# Designing an antibody Fv against a DUF433 domain-containing protein

The target is a DUF433 domain-containing protein from Thermodesulfobacteriota: MSNPGIAGGRPVIEGTRITVNCIAGYYQLGMSIDEILDSLHHLTPSQVHSALAYYFDHQDEINLDLEEIANIEYWKNQVQSHPEQ

The starting Fv, with each chain numbered sequentially: VH: EVQLVESGGGLVQPGGSLRLSCAASGYTFSSHELHWVRQAPGKGLEWVGMIFPGTGDTRFNPNFKDRFTISADTSKNTAYLQMNSLRAEDTAVYYCATIVGDSLGLDYWGQGTLVTVSS VL: DIQMTQSPSSLSASVGDRVTITCKSSQSIYLIFLFLNFLAWYQQKPGKAPKLLIYWADDLESGVPSRFSGSGSGTDFTLTISSLQPEDFATYYCQQYYSLPETFGQGTKVEIK

The two are predicted to dock like this:
């Protein structure tokens, strides 16, 4: 059975650098377990289910982290989209 | 020490079949994905497919899905590549490789086994 | 399928030269949720299996000399050898492991001048 570990202060799937936050992000986008497995072909169903179980137990912490990711991507898109001023 | 040793290569006629073996040691075989990668003489690397030995789940390059199968025997720490309906363009060195670290890059490779498909 | 295109196909260089090899993917291999590019670089010498050099685009595999480095993001990636050594004459491959099927670049052969 795969259990999330911790690397760099973020929970990861044991033996990988794939974070619980990554799995939670896909889930929040409305992806099914099967769709997540197709997108992350290095993971097993057990690993995805364990990550989601961890997410539901720690939602406030992980939701805050996911909001920070969205803000970072927003700024990257603004830089790429703005003409020179 | 992680080691992968391929075997079973050789000369085979077009339309024939061949089974390659990849004997693994020095890590927990059932816990790490195992890949097959081939290289035609003088050419680059081509990904064939992979298996999770603990579950038996496989993924294939679509070019090989109907002719090749991948399996594993965890009691023998060995993965297999079954190649059917072989063609001249299947002539290559076949490598097995695994991911033991956390990189998802192929960090350990076998020495390769040569398959020659010729009349 | 994500195609990986390397440039140049071959190059000649002398010991001590700075060598740069590029790799371009046909679509982005950057995953925002991880802040990681799913790209590896391999070295292969004649008659030998490939050897992992770089993973996640810019992380150096253990035991690989620090003269090797990787950079880039999204679709454009570079392998740099800061000061070429005699043992670095080999063929180099990039690889994406972002989506199935996993794919390699066609290779770049680095030869002695």
């Amino acid at each position: 059975m795969s259990n999330p570990g911790i690397a760099g202060g973020r929970p990861v799937i044991e033996g990988t650098r794939i974070t619980v936050n990554c799995i939670a992000g896909y889930y929040q986008l409305g992806m099914s377990i099967d769709e997540i497995l197709d997108s992350l072909h290095h993971l097993t169903p057990s690993q995805v289910h364990s990550a989601l179980a961890y997410y539901f137990d720690h939602q406030d912490e992980i939701n805050l982290d996911l909001e920070e990711i969205a803000n970072i991507e927003y700024w990257k898109n603004q830089v790429q989209s703005h003409p020179e001023q | 020490e992680v080691q992968l040793v391929e075997s079973g290569g050789g000369l085979v006629q077009p339309g024939g079949s061949l089974r390659l073996s990849c004997a693994a040691s020095g890590y927990t075989f059932s816990s790490h994905e195992l890949h097959w990668v081939r290289q035609a003489p003088g050419k680059g690397l081509e990904w064939v497919g992979m298996i999770f030995p603990g579950t038996g789940d496989t993924r294939f390059n679509p070019n090989f899905k109907d002719r090749f199968t991948i399996s594993a025997d965890t009691s023998k720490n060995t993965a297999y590549l079954q190649m059917n309906s072989l063609r001249a363009e299947d002539t290559a060195v076949y490598y097995c490789a695994t991911i033991v670290g956390d990189s998802l890059g192929l960090d350990y490779w076998g020495q390769g086994t040569l398959v020659t498909v010729s009349s | 399928d994500i195609q990986m295109t390397q440039s140049p196909s071959s190059l000649s260089a002398s010991v001590g030269d700075r060598v740069t090899i590029t790799c371009k993917s046909s679509q982005s291999i950057y995953l925002i949720f991880l802040f990681l590019n799913f790209l590896a670089w391999y070295q292969q010498k004649p008659g030998k299996a490939p050897k992992l050099l770089i993973y996640w685009a810019d992380d150096l595999e253990s035991g690989v000399p620090s003269r090797f480095s990787g950079s880039g993001s999204g679709t454009d990636f570079t392998l740099t050898i800061s000061s070429l050594q005699p043992e670095d004459f080999a063929t180099y491959y990039c690889q994406q492991y972002y989506s199935l099927p996993e794919t390699f670049g066609q290779g770049t052969k680095v030869e002695i001048k």

All structures and outcomes here are computed predictions, untested by experiment.

## Round 1: light-chain L34W/S99E

Light-chain L34, in CDR-L1, rests against target I18, T19 and C22, while S99, in CDR-L3, grazes target H41. Next to the starting design, the L34W/S99E variant is predicted to bind about equally well.

Both new residues keep the same partners, but the pose shifts and some contacts elsewhere disappear. The starting design remains the incumbent.

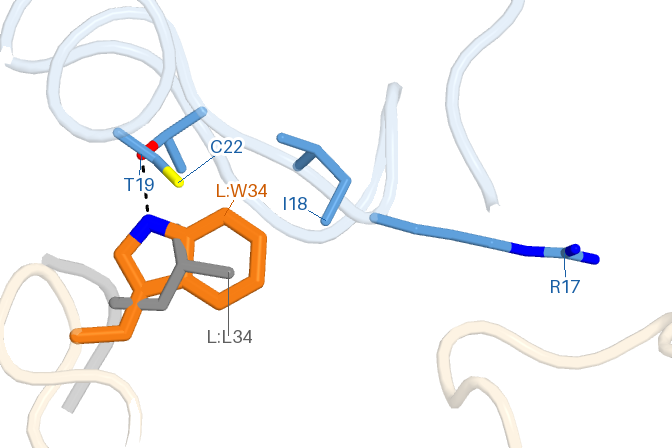
Light-chain L34W beside target R17, I18, T19 and C22, with the old side chain gray, the new one orange and target residues blue. Dashes in these pictures mark polar contacts in a single prediction; the text follows the consensus of the predictions, so the two can differ.

## Round 2: heavy-chain D102G

Heavy-chain D102, in CDR-H3, lies against target T16 and R17. The D102G variant is expected to bind about as tightly as the incumbent.

Glycine makes no steady contact, suggesting that the aspartate adds little. The incumbent stays.

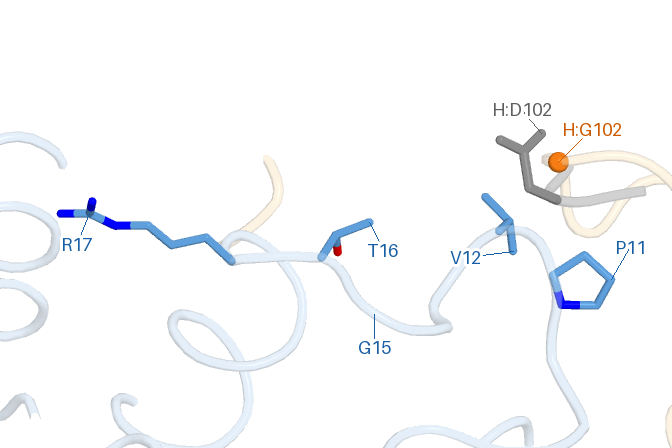
Heavy-chain D102G near target G15, T16 and R17.

## Round 3: heavy-chain T55I

Heavy-chain T55, in CDR-H2, has no consistent contact with the target. With T55I, predicted binding improves over the incumbent.

Isoleucine reaches target T44, probably burying more nonpolar surface than the shorter threonine can. T55I is carried forward.

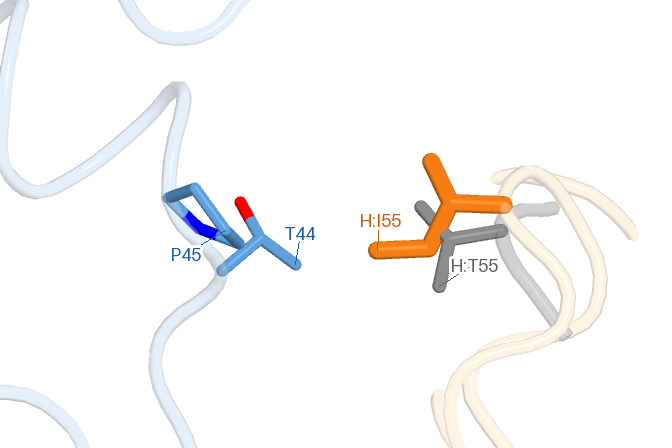
Heavy-chain T55I with target T44 and P45.

## Round 4: heavy-chain F52L, light-chain Y30I/I32L

Heavy-chain F52, in CDR-H2, covers target H42 and T44. Light-chain Y30 brushes target K76, and light-chain I32 meets target E73. Next to the incumbent, this variant is predicted to bind far worse.

No reliable pose emerges, so contacts cannot explain the drop, though losing aromatic surface may contribute. The substitutions are discarded.

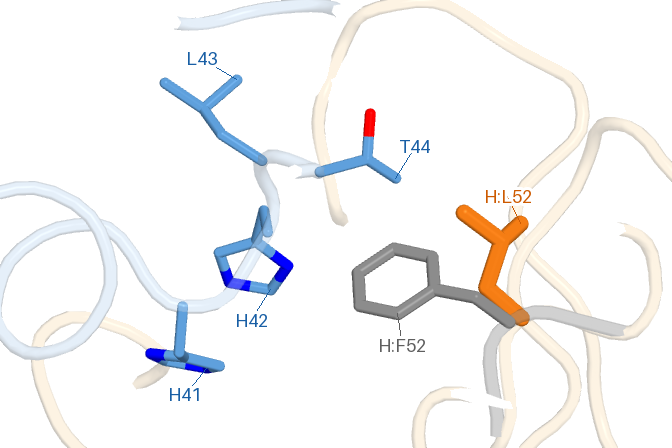
Heavy-chain F52L, overlaid on the earlier pose, with target H41 through T44.

## Round 5: heavy-chain F52Y, light-chain F35K/Y98F

Heavy-chain F52 contacts target H42 and T44. Light-chain F35 sits against target I69 and I72, while light-chain Y98 skims target S39 and H41. This variant is expected to bind much less tightly than the incumbent, which stays.

Its pose is too uncertain to interpret. A charged lysine beside two isoleucines could be costly, but no substitution is tested separately.

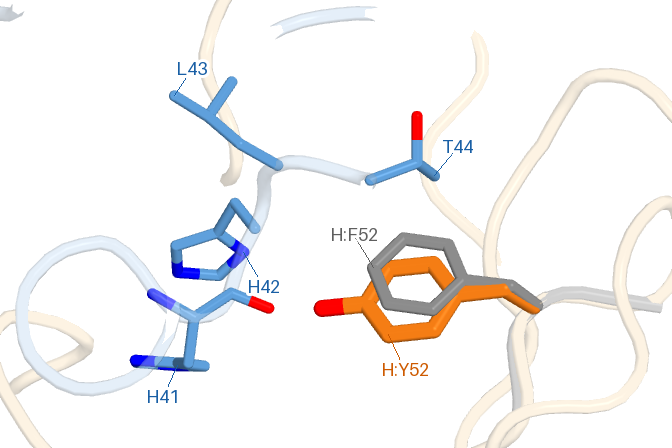
Heavy-chain F52Y, superimposed on the earlier pose, with target H41 through T44.

## Round 6: light-chain L31D/S99R

Light-chain L31 has only glancing contact with target C22, Y26 and L40, as does light-chain S99 with target H41. With L31D/S99R, modelled binding improves over the incumbent.

Both new residues hydrogen-bond to target Y26, and light-chain Y98 joins them. The long arginine also lies along target S39 and bonds to its backbone, while light-chain F33 gains target I69. The polar network around the target tyrosine probably explains the gain. Both substitutions are kept, with their individual contributions unknown.

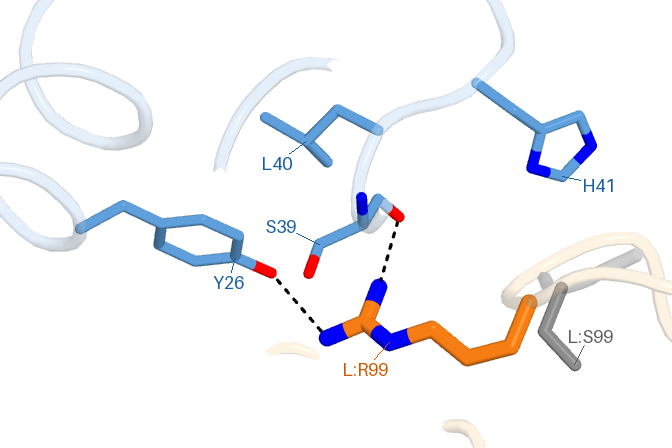
Light-chain S99R with target Y26, S39, L40 and H41.

## Round 7: heavy-chain F52Y/D102N, light-chain I32L

Heavy-chain F52 touches target H42 and T44, heavy-chain D102 meets target T16 and R17, and light-chain I32 leans on target E73. Next to the incumbent, this variant is predicted to bind worse.

The new tyrosine bonds to the backbone of target H42, the leucine retains its contact, and the asparagine sits loosely. Light-chain Y98 and R99 lose their bonds to target Y26, which may outweigh the added bond. The incumbent stands.

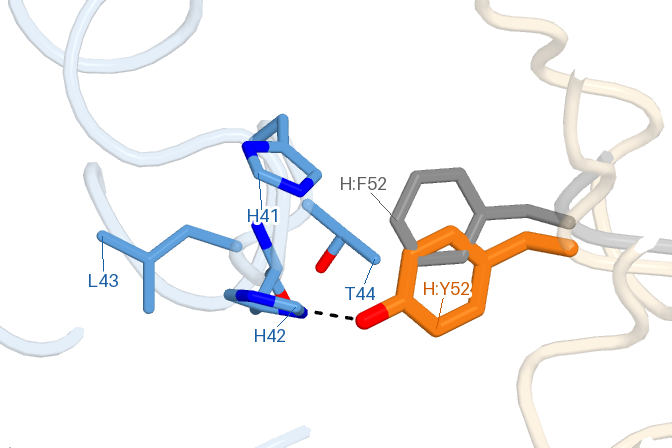
Heavy-chain F52Y beside target H41 through T44.

## Round 8: heavy-chain F52L/L104M, light-chain R99Y

Heavy-chain F52 and L104 both press against target H42, while light-chain R99 bonds to target Y26 and S39. This variant is computed to bind far less tightly than the incumbent and is dropped.

There is no dependable pose to explain why, although disturbing both patches at once is a plausible cause.

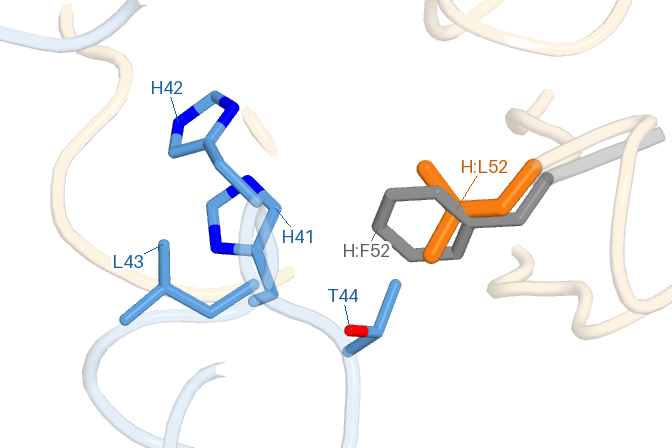
Heavy-chain F52L beside target H41 through T44.

## Round 9: heavy-chain E33D, light-chain D31T

Heavy-chain E33, in CDR-H1, hydrogen-bonds to target H42, and light-chain D31 to target Y26. With these substitutions, predicted binding deteriorates versus the incumbent.

Threonine preserves the bond to target Y26, but the shorter aspartate hardly reaches target H42. Light-chain Y97 and Y98 also lose their bonds to target H42 and Y26, respectively. Reduced reach is a likely factor, and neither substitution is kept.

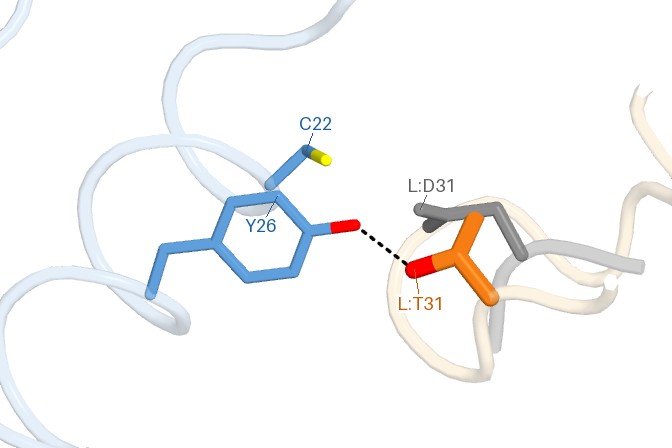
Light-chain D31T with target C22 and Y26.

## Round 10: heavy-chain E33I, light-chain I32T/F33I

Heavy-chain E33 bonds to target H42, and light-chain I32 touches target E73. Light-chain F33 nestles among target C22, G25, Y26, L29, L66 and I69. Next to the incumbent, this variant is predicted to bind far worse.

Heavy-chain I33 touches target H42 but cannot replace the hydrogen bond. Light-chain T32 has no steady partner, and light-chain I33 misses target L66 and I69. Polar and hydrophobic losses probably add up. The incumbent stays.

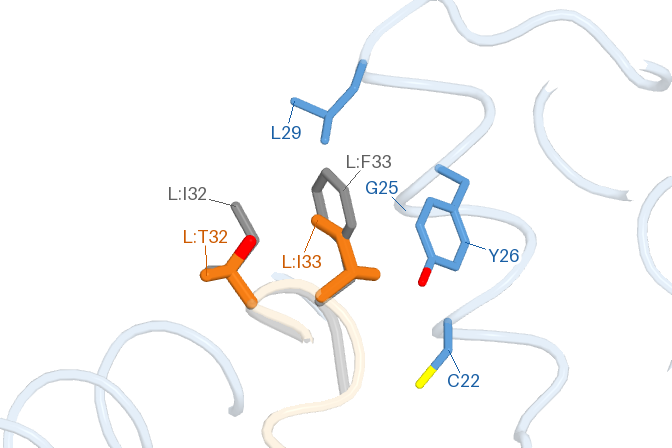
Light-chain I32T/F33I with target C22, G25, Y26 and L29, the old binder overlaid on the new pose.

## Round 11: heavy-chain I55L, light-chain I32L/Y98V

Heavy-chain I55 contacts target T44, light-chain I32 contacts target E73, and light-chain Y98 bonds to target Y26. This variant is expected to bind much less tightly than the incumbent.

Both leucines keep their partners. Valine lacks tyrosine's reach and hydroxyl, however, and neighbouring light-chain R99 also loses its bonds to target Y26 and S39. That damaged network is the likeliest cause. The variant is set aside.

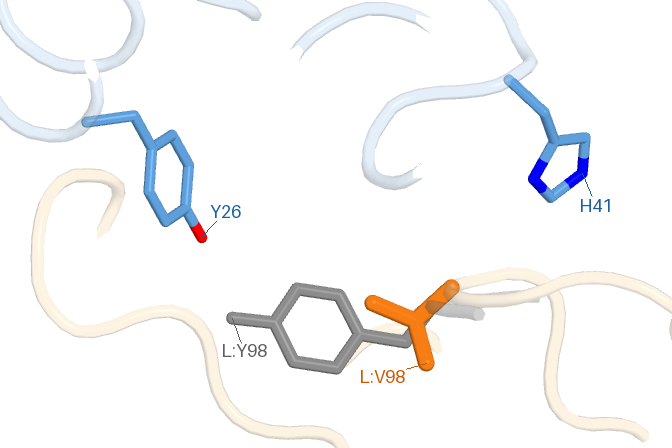
Light-chain Y98V with target Y26 and H41.

## Round 12: light-chain F35M

Light-chain F35, in CDR-L1, now rests on target I69. With F35M, predicted binding holds steady versus the incumbent.

Methionine touches target I69 and I72, while other contacts rearrange and light-chain F33 loses target I69. A flexible hydrophobic side chain apparently serves as well as the ring. The incumbent keeps its phenylalanine.

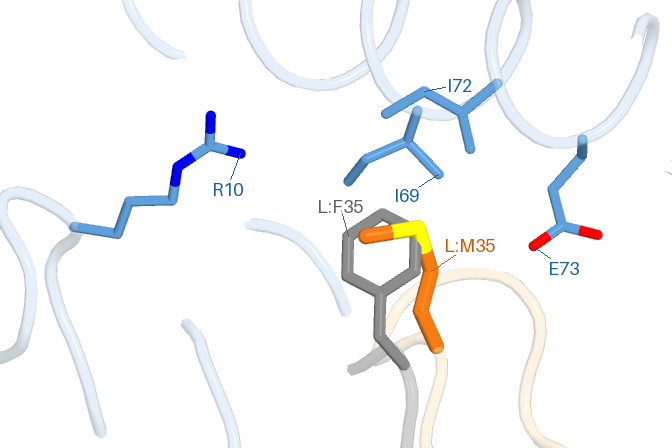
Light-chain F35M with target I69, I72 and E73.

## Round 13: heavy-chain R59Y, light-chain L36Y/R99T

Heavy-chain R59, in CDR-H2, brushes target L37, H41 and L43. Light-chain L36 lies against target R17, and light-chain R99 bonds to target Y26 and S39. Next to the incumbent, this variant is modelled to bind far worse.

The new tyrosines contact target H41 and R17, respectively, but threonine only grazes target H41. Losing the light-chain arginine's bonds plausibly dominates, despite a new salt bridge from heavy-chain D102 to target R17. Nothing is carried forward.

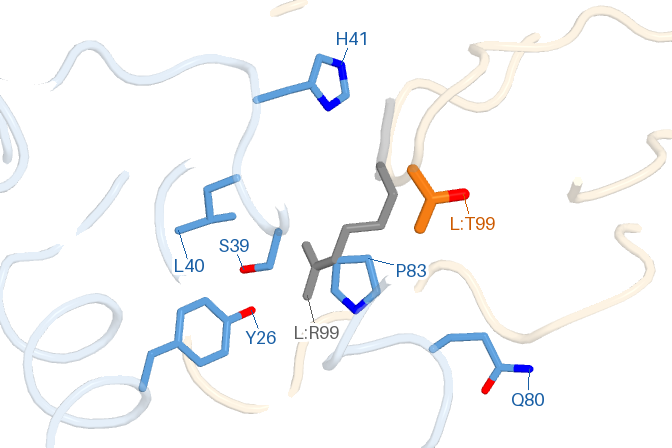
Light-chain R99T with target Y26, S39, L40 and H41.

## Round 14: heavy-chain S31N/D102G, light-chain Y30R

Heavy-chain S31, in CDR-H1, has no steady partner, and heavy-chain D102 meets target T16 and R17. Light-chain Y30 skims target K76. This variant is predicted to bind more tightly than the incumbent.

The arginine forms a salt bridge with target E73, although it also approaches the positive target K76. The asparagine has no steady contact, and the glycine makes only faint ones. Since D102G alone changes little in round 2, the salt bridge is a likely but unproven explanation. All three substitutions are kept.

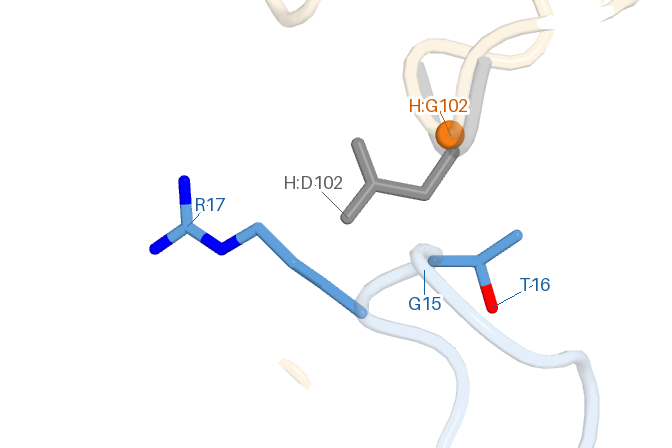
Heavy-chain D102G with target G15, T16 and R17.

## Round 15: light-chain D31M/D59W/Y98M

Light-chain D31 and Y98 bond to target Y26, while light-chain D59, in CDR-L2, forms a salt bridge with target R17. With D31M/D59W/Y98M, predicted binding deteriorates sharply versus the incumbent.

The pose shifts and those bonds vanish, along with the one from light-chain R99 to target Y26. Light-chain M31 rests on target Y26 and L40, and light-chain M98 bonds through its backbone to target H41, but these seem poor compensation. The incumbent stays.

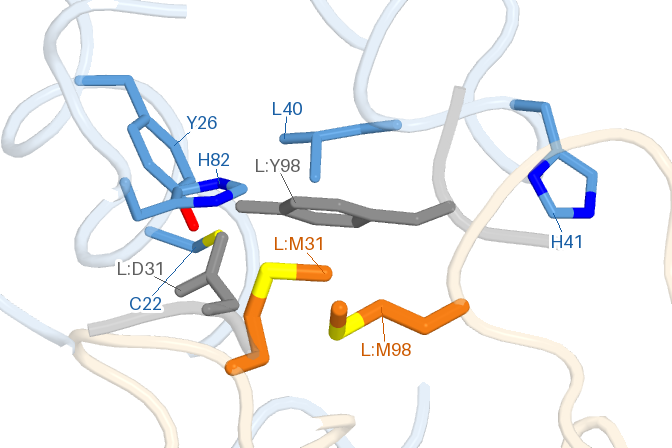
Light-chain D31M/Y98M with target C22, Y26, L40 and H41.

## The final design

The best design overall comes from round 14: VH: EVQLVESGGGLVQPGGSLRLSCAASGYTFSNHELHWVRQAPGKGLEWVGMIFPGIGDTRFNPNFKDRFTISADTSKNTAYLQMNSLRAEDTAVYYCATIVGGSLGLDYWGQGTLVTVSS VL: DIQMTQSPSSLSASVGDRVTITCKSSQSIRDIFLFLNFLAWYQQKPGKAPKLLIYWADDLESGVPSRFSGSGSGTDFTLTISSLQPEDFATYYCQQYYRLPETFGQGTKVEIK

It carries heavy-chain S31N/T55I/D102G and light-chain Y30R/L31D/S99R. It is predicted to bind far better than the starting Fv, with moderate confidence in the modelled interface.

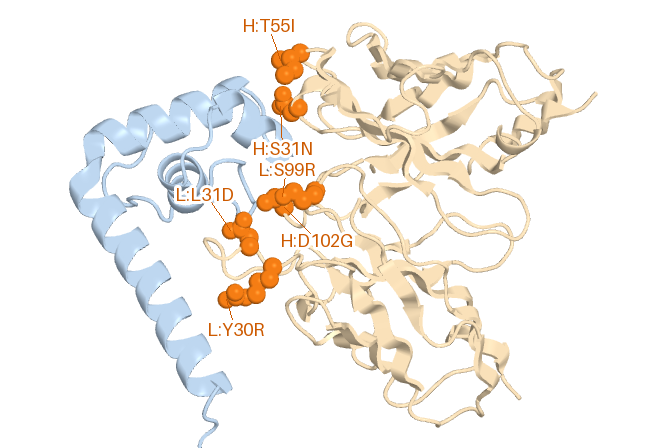
The final complex, with the target pale blue, the binder pale orange and side chains that differ from the start as orange spheres.

## What this target wants from a binder

The predictions favor hydrogen-bonding partners around target Y26: light-chain D31, Y98 and R99, the last long enough to reach the backbone of target S39 too.

At target H42, they favor the reach of heavy-chain E33, nonpolar cover from heavy-chain F52 and L104, and a backbone bond from light-chain Y97. Nearby, light-chain L100 and E102 hold target H41. Hydrophobic heavy-chain I55, against target T44, provides the only gain traced to a single substitution.

In light-chain CDR-L1, the favored residues are mostly hydrophobic: aromatic F33 spanning target L29 and I69, L34 beside target I18, and phenylalanine or methionine at position 35. Opposite charges complete the interface, with light-chain R30 facing target E73 and light-chain D59 facing target R17. Heavy-chain position 102 appears to need no side chain.

The predictions argue against thinning the bonds around target Y26 or shortening heavy-chain E33. Every variant replacing heavy-chain F52 or light-chain I32 also fares worse. These warnings all come from combined substitutions, so the cost at any one position remains uncertain.